Interviewer: The target is the fibronectin type-III domain of human Fibronectin type 3 and ankyrin repeat domains protein 1: PPSKPHPPVVGKVTHHSIELYWDLEKKAKRQGPQEQWFRFSIEEEDPKMHTYGIIYTGYATKHVVEGLEPRTLYRFRLKVTSPSGECEYSPLVSVSTTREP

The starting binder is a nanobody: QVQLVESGGGLVQAGGSLRLSCAASGSISSENIMGWYRQAPGKQRELVAAIEGDGGTHYADSVKGRFTISRDNAKNTVYLQMNSLKPGDTAVYYCNLEQILRRRDYDYWGQGTQVTVSS

The predicted pose of the binder on its target:
């Protein structure tokens, strides 16, 4: 199973978007002689239900979350999935969008 | 429900080429990733190449420069052009589609196609 990942790092934030990146997790792929490729997912927490929705899945290490509301708090986590299907989750990161310009 | 049908595997001499195809049918969202994994006897399954709906590609280091992944979004078909094949590329190759529907991941696999590279 993969190691517990770090939370995604917050990049540029606007009133309707949040940039997240997790380049550090790419370096944790190699274990033993065979390269291990992780598939990454970004999940957003529903603040009322405390459930999670998947907003990105892929092999990139950056994603811009779009279509967000201004002055709104969002919480995200990173899920890493190994080629065998085993997965682990990061802690949440909290970030607020800015006010409209 | 998604179905994946692979074709194009076979036996080839080292240095040769093969082209794999995988056609996906069923309820396919625009937010999907298609790709190829392989598994040789006694080894773990490993990613070979993947292509996102926007055309972004990812390759294992062991195949970079030799394999090319492409897709036809209108047909929901992914292709793997495998050039300069080596005996170490011998494996069962599996087509994979992962998609997001209503904020959930769904993961689909083909039955696999054998690729054998003789020395």
């Amino acid at each position: 199973p993969p190691s517990k990942p770090h939370p995604p790092v917050v990049g540029k934030v606007t009133h309707h978007s949040i940039e997240l990146y997790w380049d550090l997790e790419k370096k944790a792929k190699r274990q033993g002689p065979q390269e291990q490729w992780f598939r990454f997912s970004i999940e957003e927490e529903d603040p009322k239900m405390h459930t999670y929705g998947i907003i990105y899945t892929g092999y990139a290490t950056k994603h811009v979350v779009e279509g967000l509301e201004p002055r709104t708090l969002y919480r995200f986590r990173l899920k890493v999935t190994s080629p065998s299907g085993e997965c682990e989750y990061s802690p949440l990161v909290s970030v607020s969008t800015t006010r409209e310009p | 429900q998604v179905q994946l049908v692979e074709s194009g595997g076979g036996l080839v001499q080292a240095g040769g080429s093969l082209r794999l195809s995988c056609a996906a049918s069923g309820s396919i969202s625009s937010e999907n990733i298609m790709g190829w994994y392989r598994q040789a006897p006694g080894k773990q399954r490993e990613l070979v190449a993947a292509i996102e709906g926007d055309g972004g590609t990812h390759y294992a280091d062991s195949v970079k420069g030799r394999f090319t992944i492409s897709r036809d979004n209108a047909k929901n078909t992914v292709y793997l052009q495998m050039n300069s094949l080596k005996p170490g590329d011998t494996a069962v190759y599996y087509c994979n589609l992962e998609q997001i529907l209503r904020r959930r991941d769904y993961d689909y696999w083909g039955q696999g196609t054998q690729v054998t590279v003789s020395s």

Where do they meet?

Designer: The nanobody's CDR loops and framework cover target strand residues R39 and G53 to G58, plus loop residues including W37 and Y59. Numbering is sequential along each chain, with no antibody scheme. All structures and outcomes here are computed, not measured.

Interviewer: The first round is D105N in CDR3. The aspartate rests against target I54 and hydrogen-bonds to T57. Might the variant be expected to bind more poorly?

Designer: Yes, far poorer binding is expected, and no reliable pose emerges. Asparagine is similar in size but neutral, which suggests the charge matters.

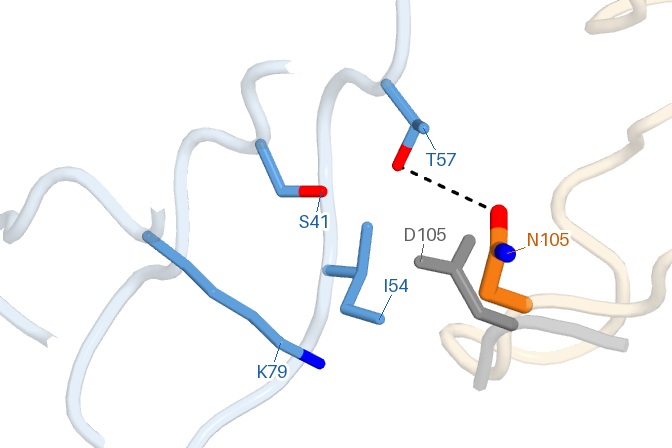
D105N near target S41, I54, T57 and K79, with the old side chain gray, the new one orange and target residues blue. In every panel, a dashed line is a polar contact in that particular model; the text counts only contacts that most of the models share.

Interviewer: E52 in CDR2 hydrogen-bonds to target Y56. Does E52L improve recognition?

Designer: No, predicted recognition worsens sharply. The variant cannot be placed with confidence, possibly because leucine's side chain cannot make that bond.

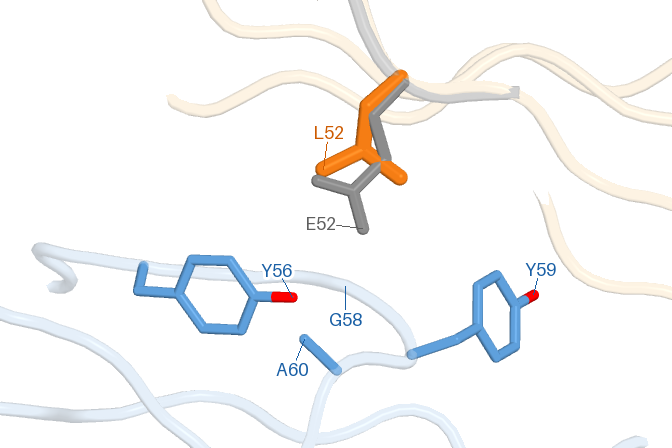
E52L laid onto the earlier pose, with target Y56, G58, Y59 and A60.

Interviewer: A50 in CDR2 sits against target Y59. Is A50K a poorer binder than the running best?

Designer: Yes, it is predicted to be much poorer, with no convincing pose. A long, charged lysine probably cannot fit where a methyl group sits.

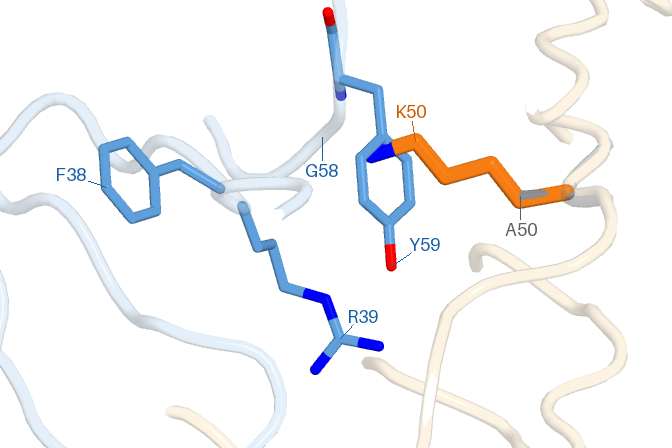
A50K laid onto the earlier pose, with target F38, R39, G58 and Y59.

Interviewer: E98 in CDR3 touches target R39 and T57, forming a salt bridge with the arginine. Real talk, is E98V bad news for binding?

Designer: No, good news: predicted binding rises greatly, making this the running best. Valine still leans on target R39, while binder Y37 gains contact with target P83, and binder I100 with target T57. A compact, nonpolar group may let the surfaces settle together without the cost of burying a charge.

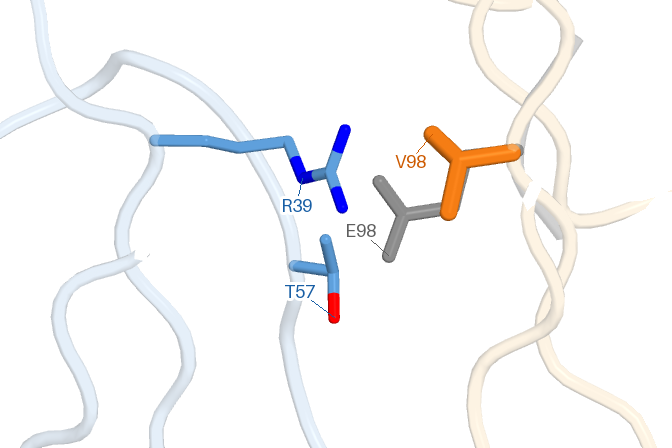
E98V with target R39 and T57.

Interviewer: The binder's own Y59, in CDR2, only grazes target W37. Is binding gained or reduced with Y59F?

Designer: Neither; it should be about the same, so tyrosine stays. Phenylalanine is equally peripheral, suggesting the hydroxyl adds little. Binder R103 loses its salt bridge to target E44 at no evident cost.

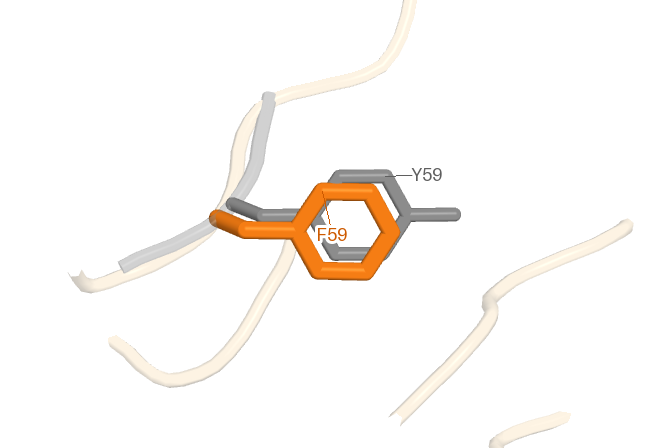
Binder Y59F, with no target residue close enough to draw.

Interviewer: Binder V98 lies against target R39. Might V98A be expected to bind more poorly?

Designer: Yes, poorer binding is expected. Alanine hardly reaches the arginine, and the lost packing seems to outweigh a new hydrogen bond from binder D105 to target S41.

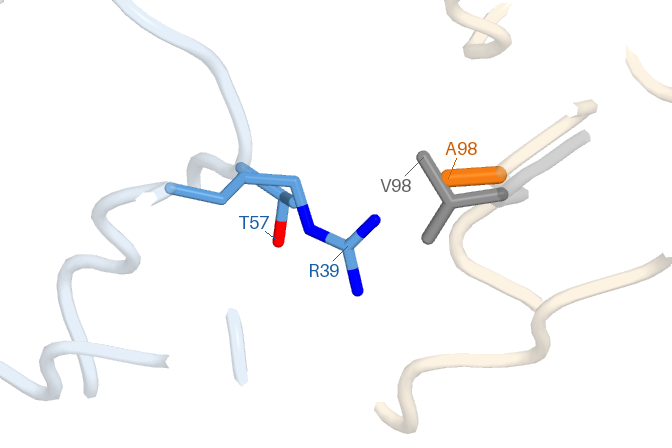
V98A with target R39 and T57.

Interviewer: Does V98R, replacing that same valine beside target R39, improve recognition?

Designer: No, modelled recognition is far worse. Arginine reaches target R39 and T57 but puts positive charges side by side, and binder Y37 loses contact with target P83. Repulsion and bulk are the likely causes.

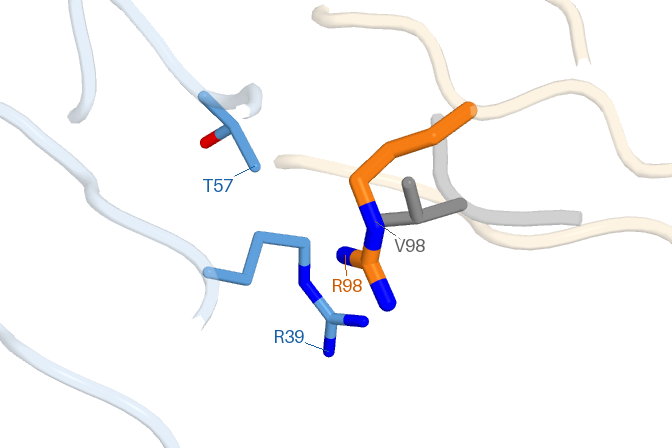
V98R with target R39 and T57.

Interviewer: D107 in CDR3 forms a salt bridge with target R39. Is D107Y a poorer binder than the running best?

Designer: Yes, far poorer by prediction. Tyrosine lies against the arginine, and binder Y37 trades its contact with target P83 for a hydrogen bond to target R39. Apparently neither makes up for the charge pair.

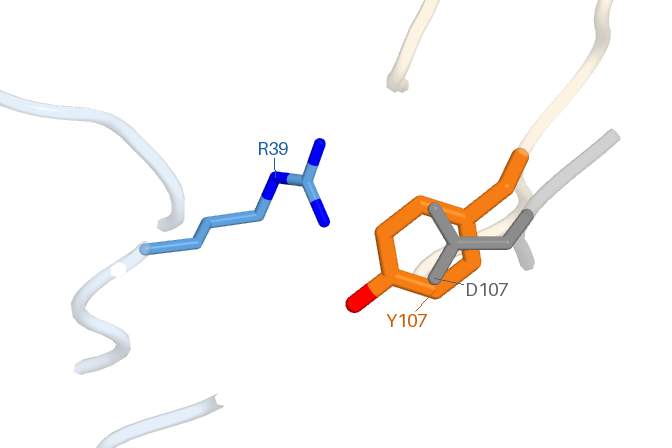
D107Y with target R39.

Interviewer: Is D107L, replacing the same salt-bridging aspartate, bad news for binding?

Designer: Yes, predicted binding suffers. Leucine touches target R39, while binder D105 pairs with that arginine and gives up its hydrogen bond to target T57. Both replacements suggest that packing is a poor substitute for an acid here.

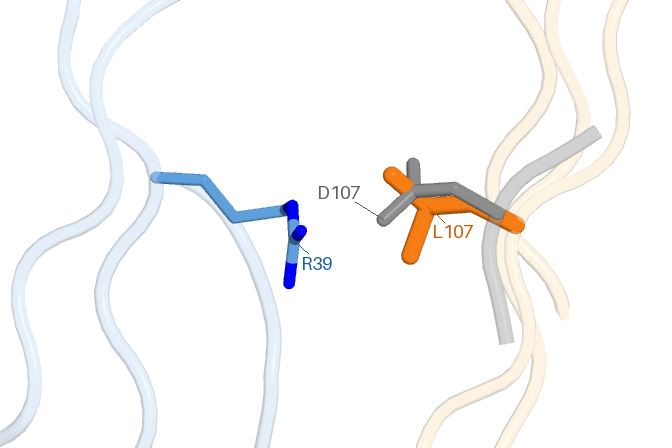
D107L with target R39.

Interviewer: I100 in CDR3 nestles against target I54, Y56 and T57. Is binding gained or reduced with I100W?

Designer: Greatly reduced, the prediction says. Tryptophan keeps those neighbours and hydrogen-bonds to the backbone of target I55. However, the backbone bond to target I54 passes from binder R103 to R102, and binder R103 and D105 lose their respective links to target E44 and T57. The large ring probably pushes the loop out of register.

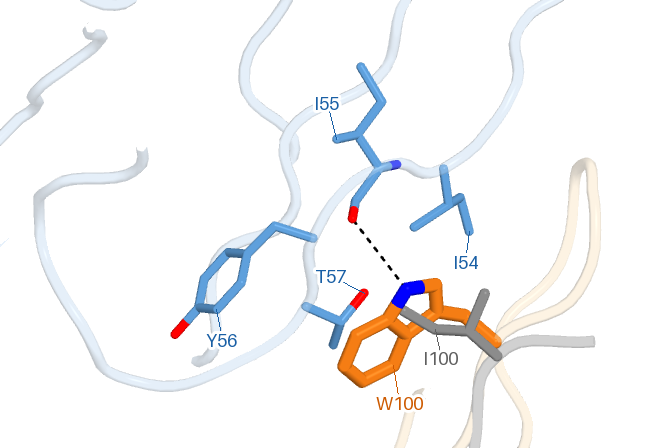
I100W with target I54, I55, Y56 and T57.

Interviewer: Binder Y59 just brushes target W37. Might Y59R be expected to bind more poorly?

Designer: No; binding is expected to be similar, and the running best stands. Arginine also has little contact, which may explain the tolerance. Binder Q44 gains a hydrogen bond to target Q36 without apparent benefit.

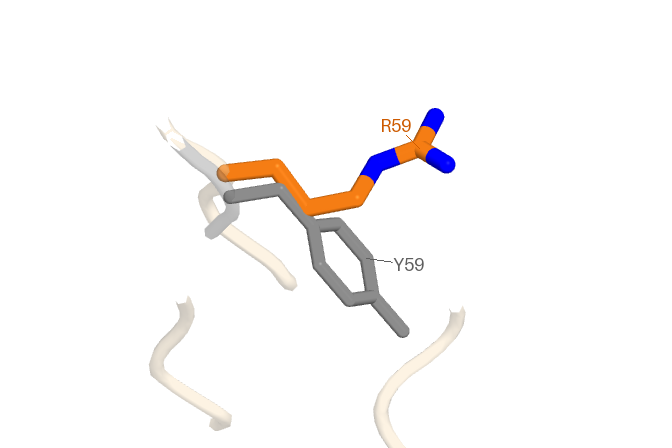
Binder Y59R, with no target residue near enough to show.

Interviewer: Binder D105 touches target I54, hydrogen-bonds to T57 and, in the running best, forms a salt bridge with target K79. Does D105F improve recognition?

Designer: No, predicted recognition falls steeply, leaving no trustworthy pose. Like asparagine, phenylalanine removes the charge facing that lysine, a plausible shared cause.

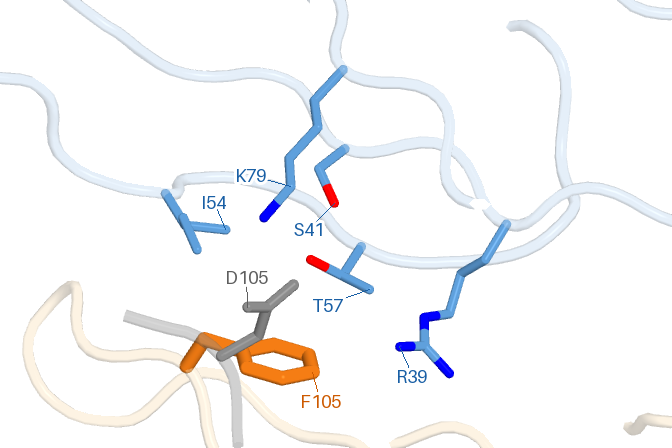
D105F with target R39, S41, I54, T57 and K79.

Interviewer: Y59H replaces the binder tyrosine that skims target W37. Is it a poorer binder than the running best?

Designer: No, it is predicted to be roughly equivalent, and isn't carried forward. Histidine likewise stays at the fringe. Binder Q44 gains a hydrogen bond to target Q36, while binder D61 loses a salt bridge to target R30; these changes may cancel or simply matter little.

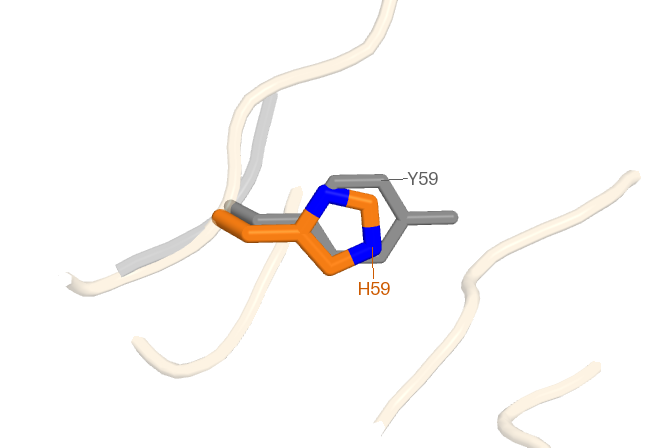
Binder Y59H, with no target residue close enough to draw.

Interviewer: R103 in CDR3 has a salt bridge to target E44, contact with G53 and a backbone-to-backbone hydrogen bond with I54. Is R103S bad news?

Designer: No, the prediction is about neutral, and arginine stays. Serine loses the salt bridge but keeps the rest, so the backbone probably matters more than the charge.

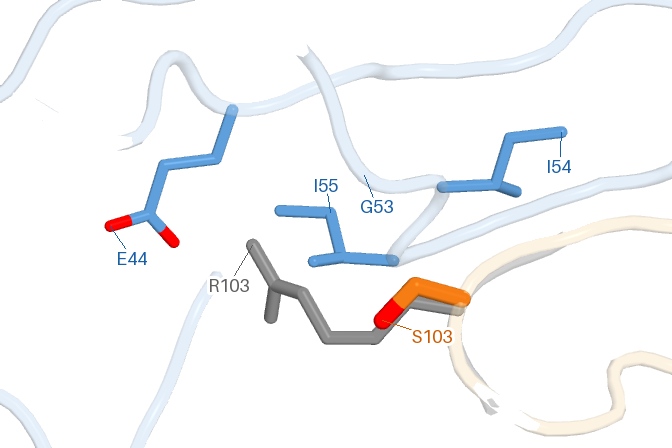
R103S with target E44, G53, I54 and I55.

Interviewer: I33 in CDR1 now rests on target Y59. Is binding gained or reduced with I33V?

Designer: Gained, by prediction, so I33V joins the running best. Valine keeps that contact, and binder R45 gains a hydrogen bond to the backbone of target P83. Trimming a carbon may improve the seating, though the local contacts don't explain the gain.

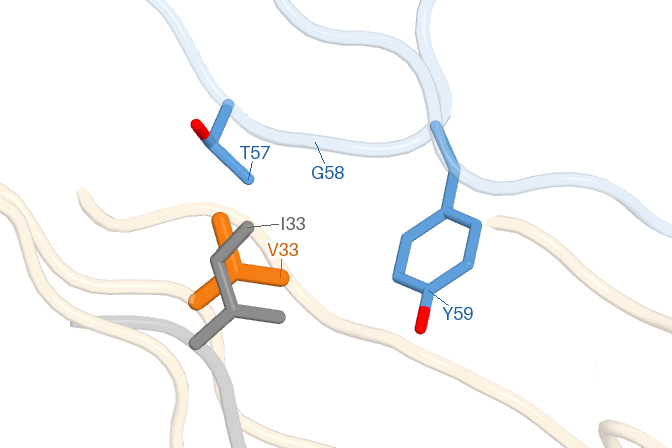
I33V with target T57, G58 and Y59.

Interviewer: Binder E52 now hydrogen-bonds to target Y56 and the backbone of target Y59. Might E52W be expected to bind more poorly?

Designer: Yes, much poorer binding is expected, with no dependable pose. As with leucine, losing the carboxylate's hydrogen bonds is the likely problem, perhaps compounded by bulk.

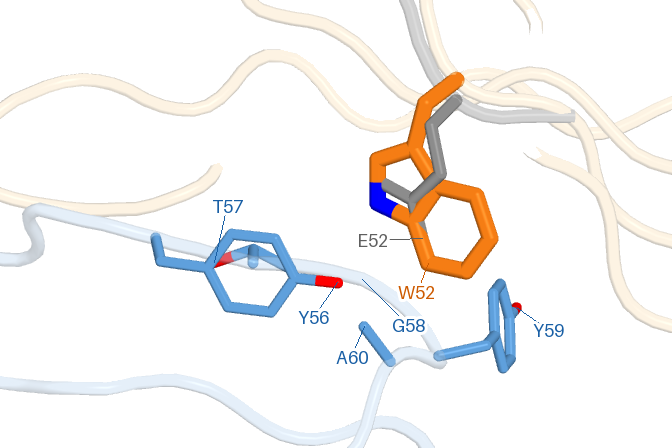
E52W laid onto the earlier pose, with target Y56, T57, G58, Y59 and A60.

Interviewer: Which design is best overall?

Designer: I33V+E98V, which has a confidently modelled interface and is predicted to bind far better than the start: QVQLVESGGGLVQAGGSLRLSCAASGSISSENVMGWYRQAPGKQRELVAAIEGDGGTHYADSVKGRFTISRDNAKNTVYLQMNSLKPGDTAVYYCNLVQILRRRDYDYWGQGTQVTVSS

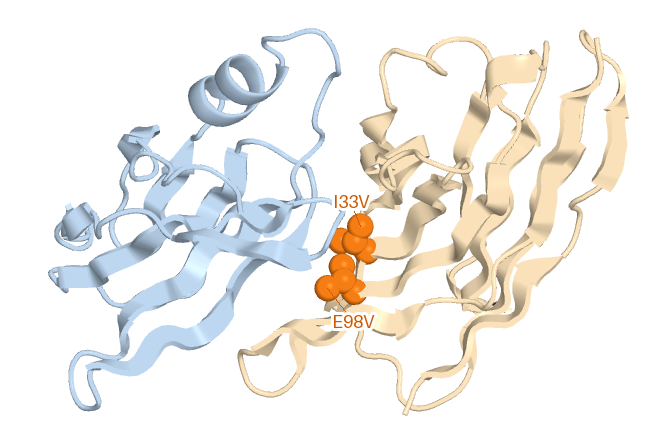
The final complex, with the target pale blue, the binder pale orange and the I33V+E98V side chains as orange spheres.

Interviewer: What does this target want from a binder?

Designer: The predictions favor well-placed acids: binder E52 for hydrogen bonds to target Y56 and Y59, binder D105 facing target S41, T57 and K79, and binder D107 paired with target R39. Between them, they favor modest nonpolar side chains: valine at binder positions 33 and 98, alanine at 50 and isoleucine at 100.

Binder position 103 seems to contribute through its backbone, and binder position 59 tolerates varied chemistry. Binder Y37, L47 and H58 cover the target's aromatic patch of W37 and Y59, though no round tests them.

The predictions argue against removing those acids, putting lysine at binder position 50 or tryptophan at 100, and making 98 either charged or as small as alanine.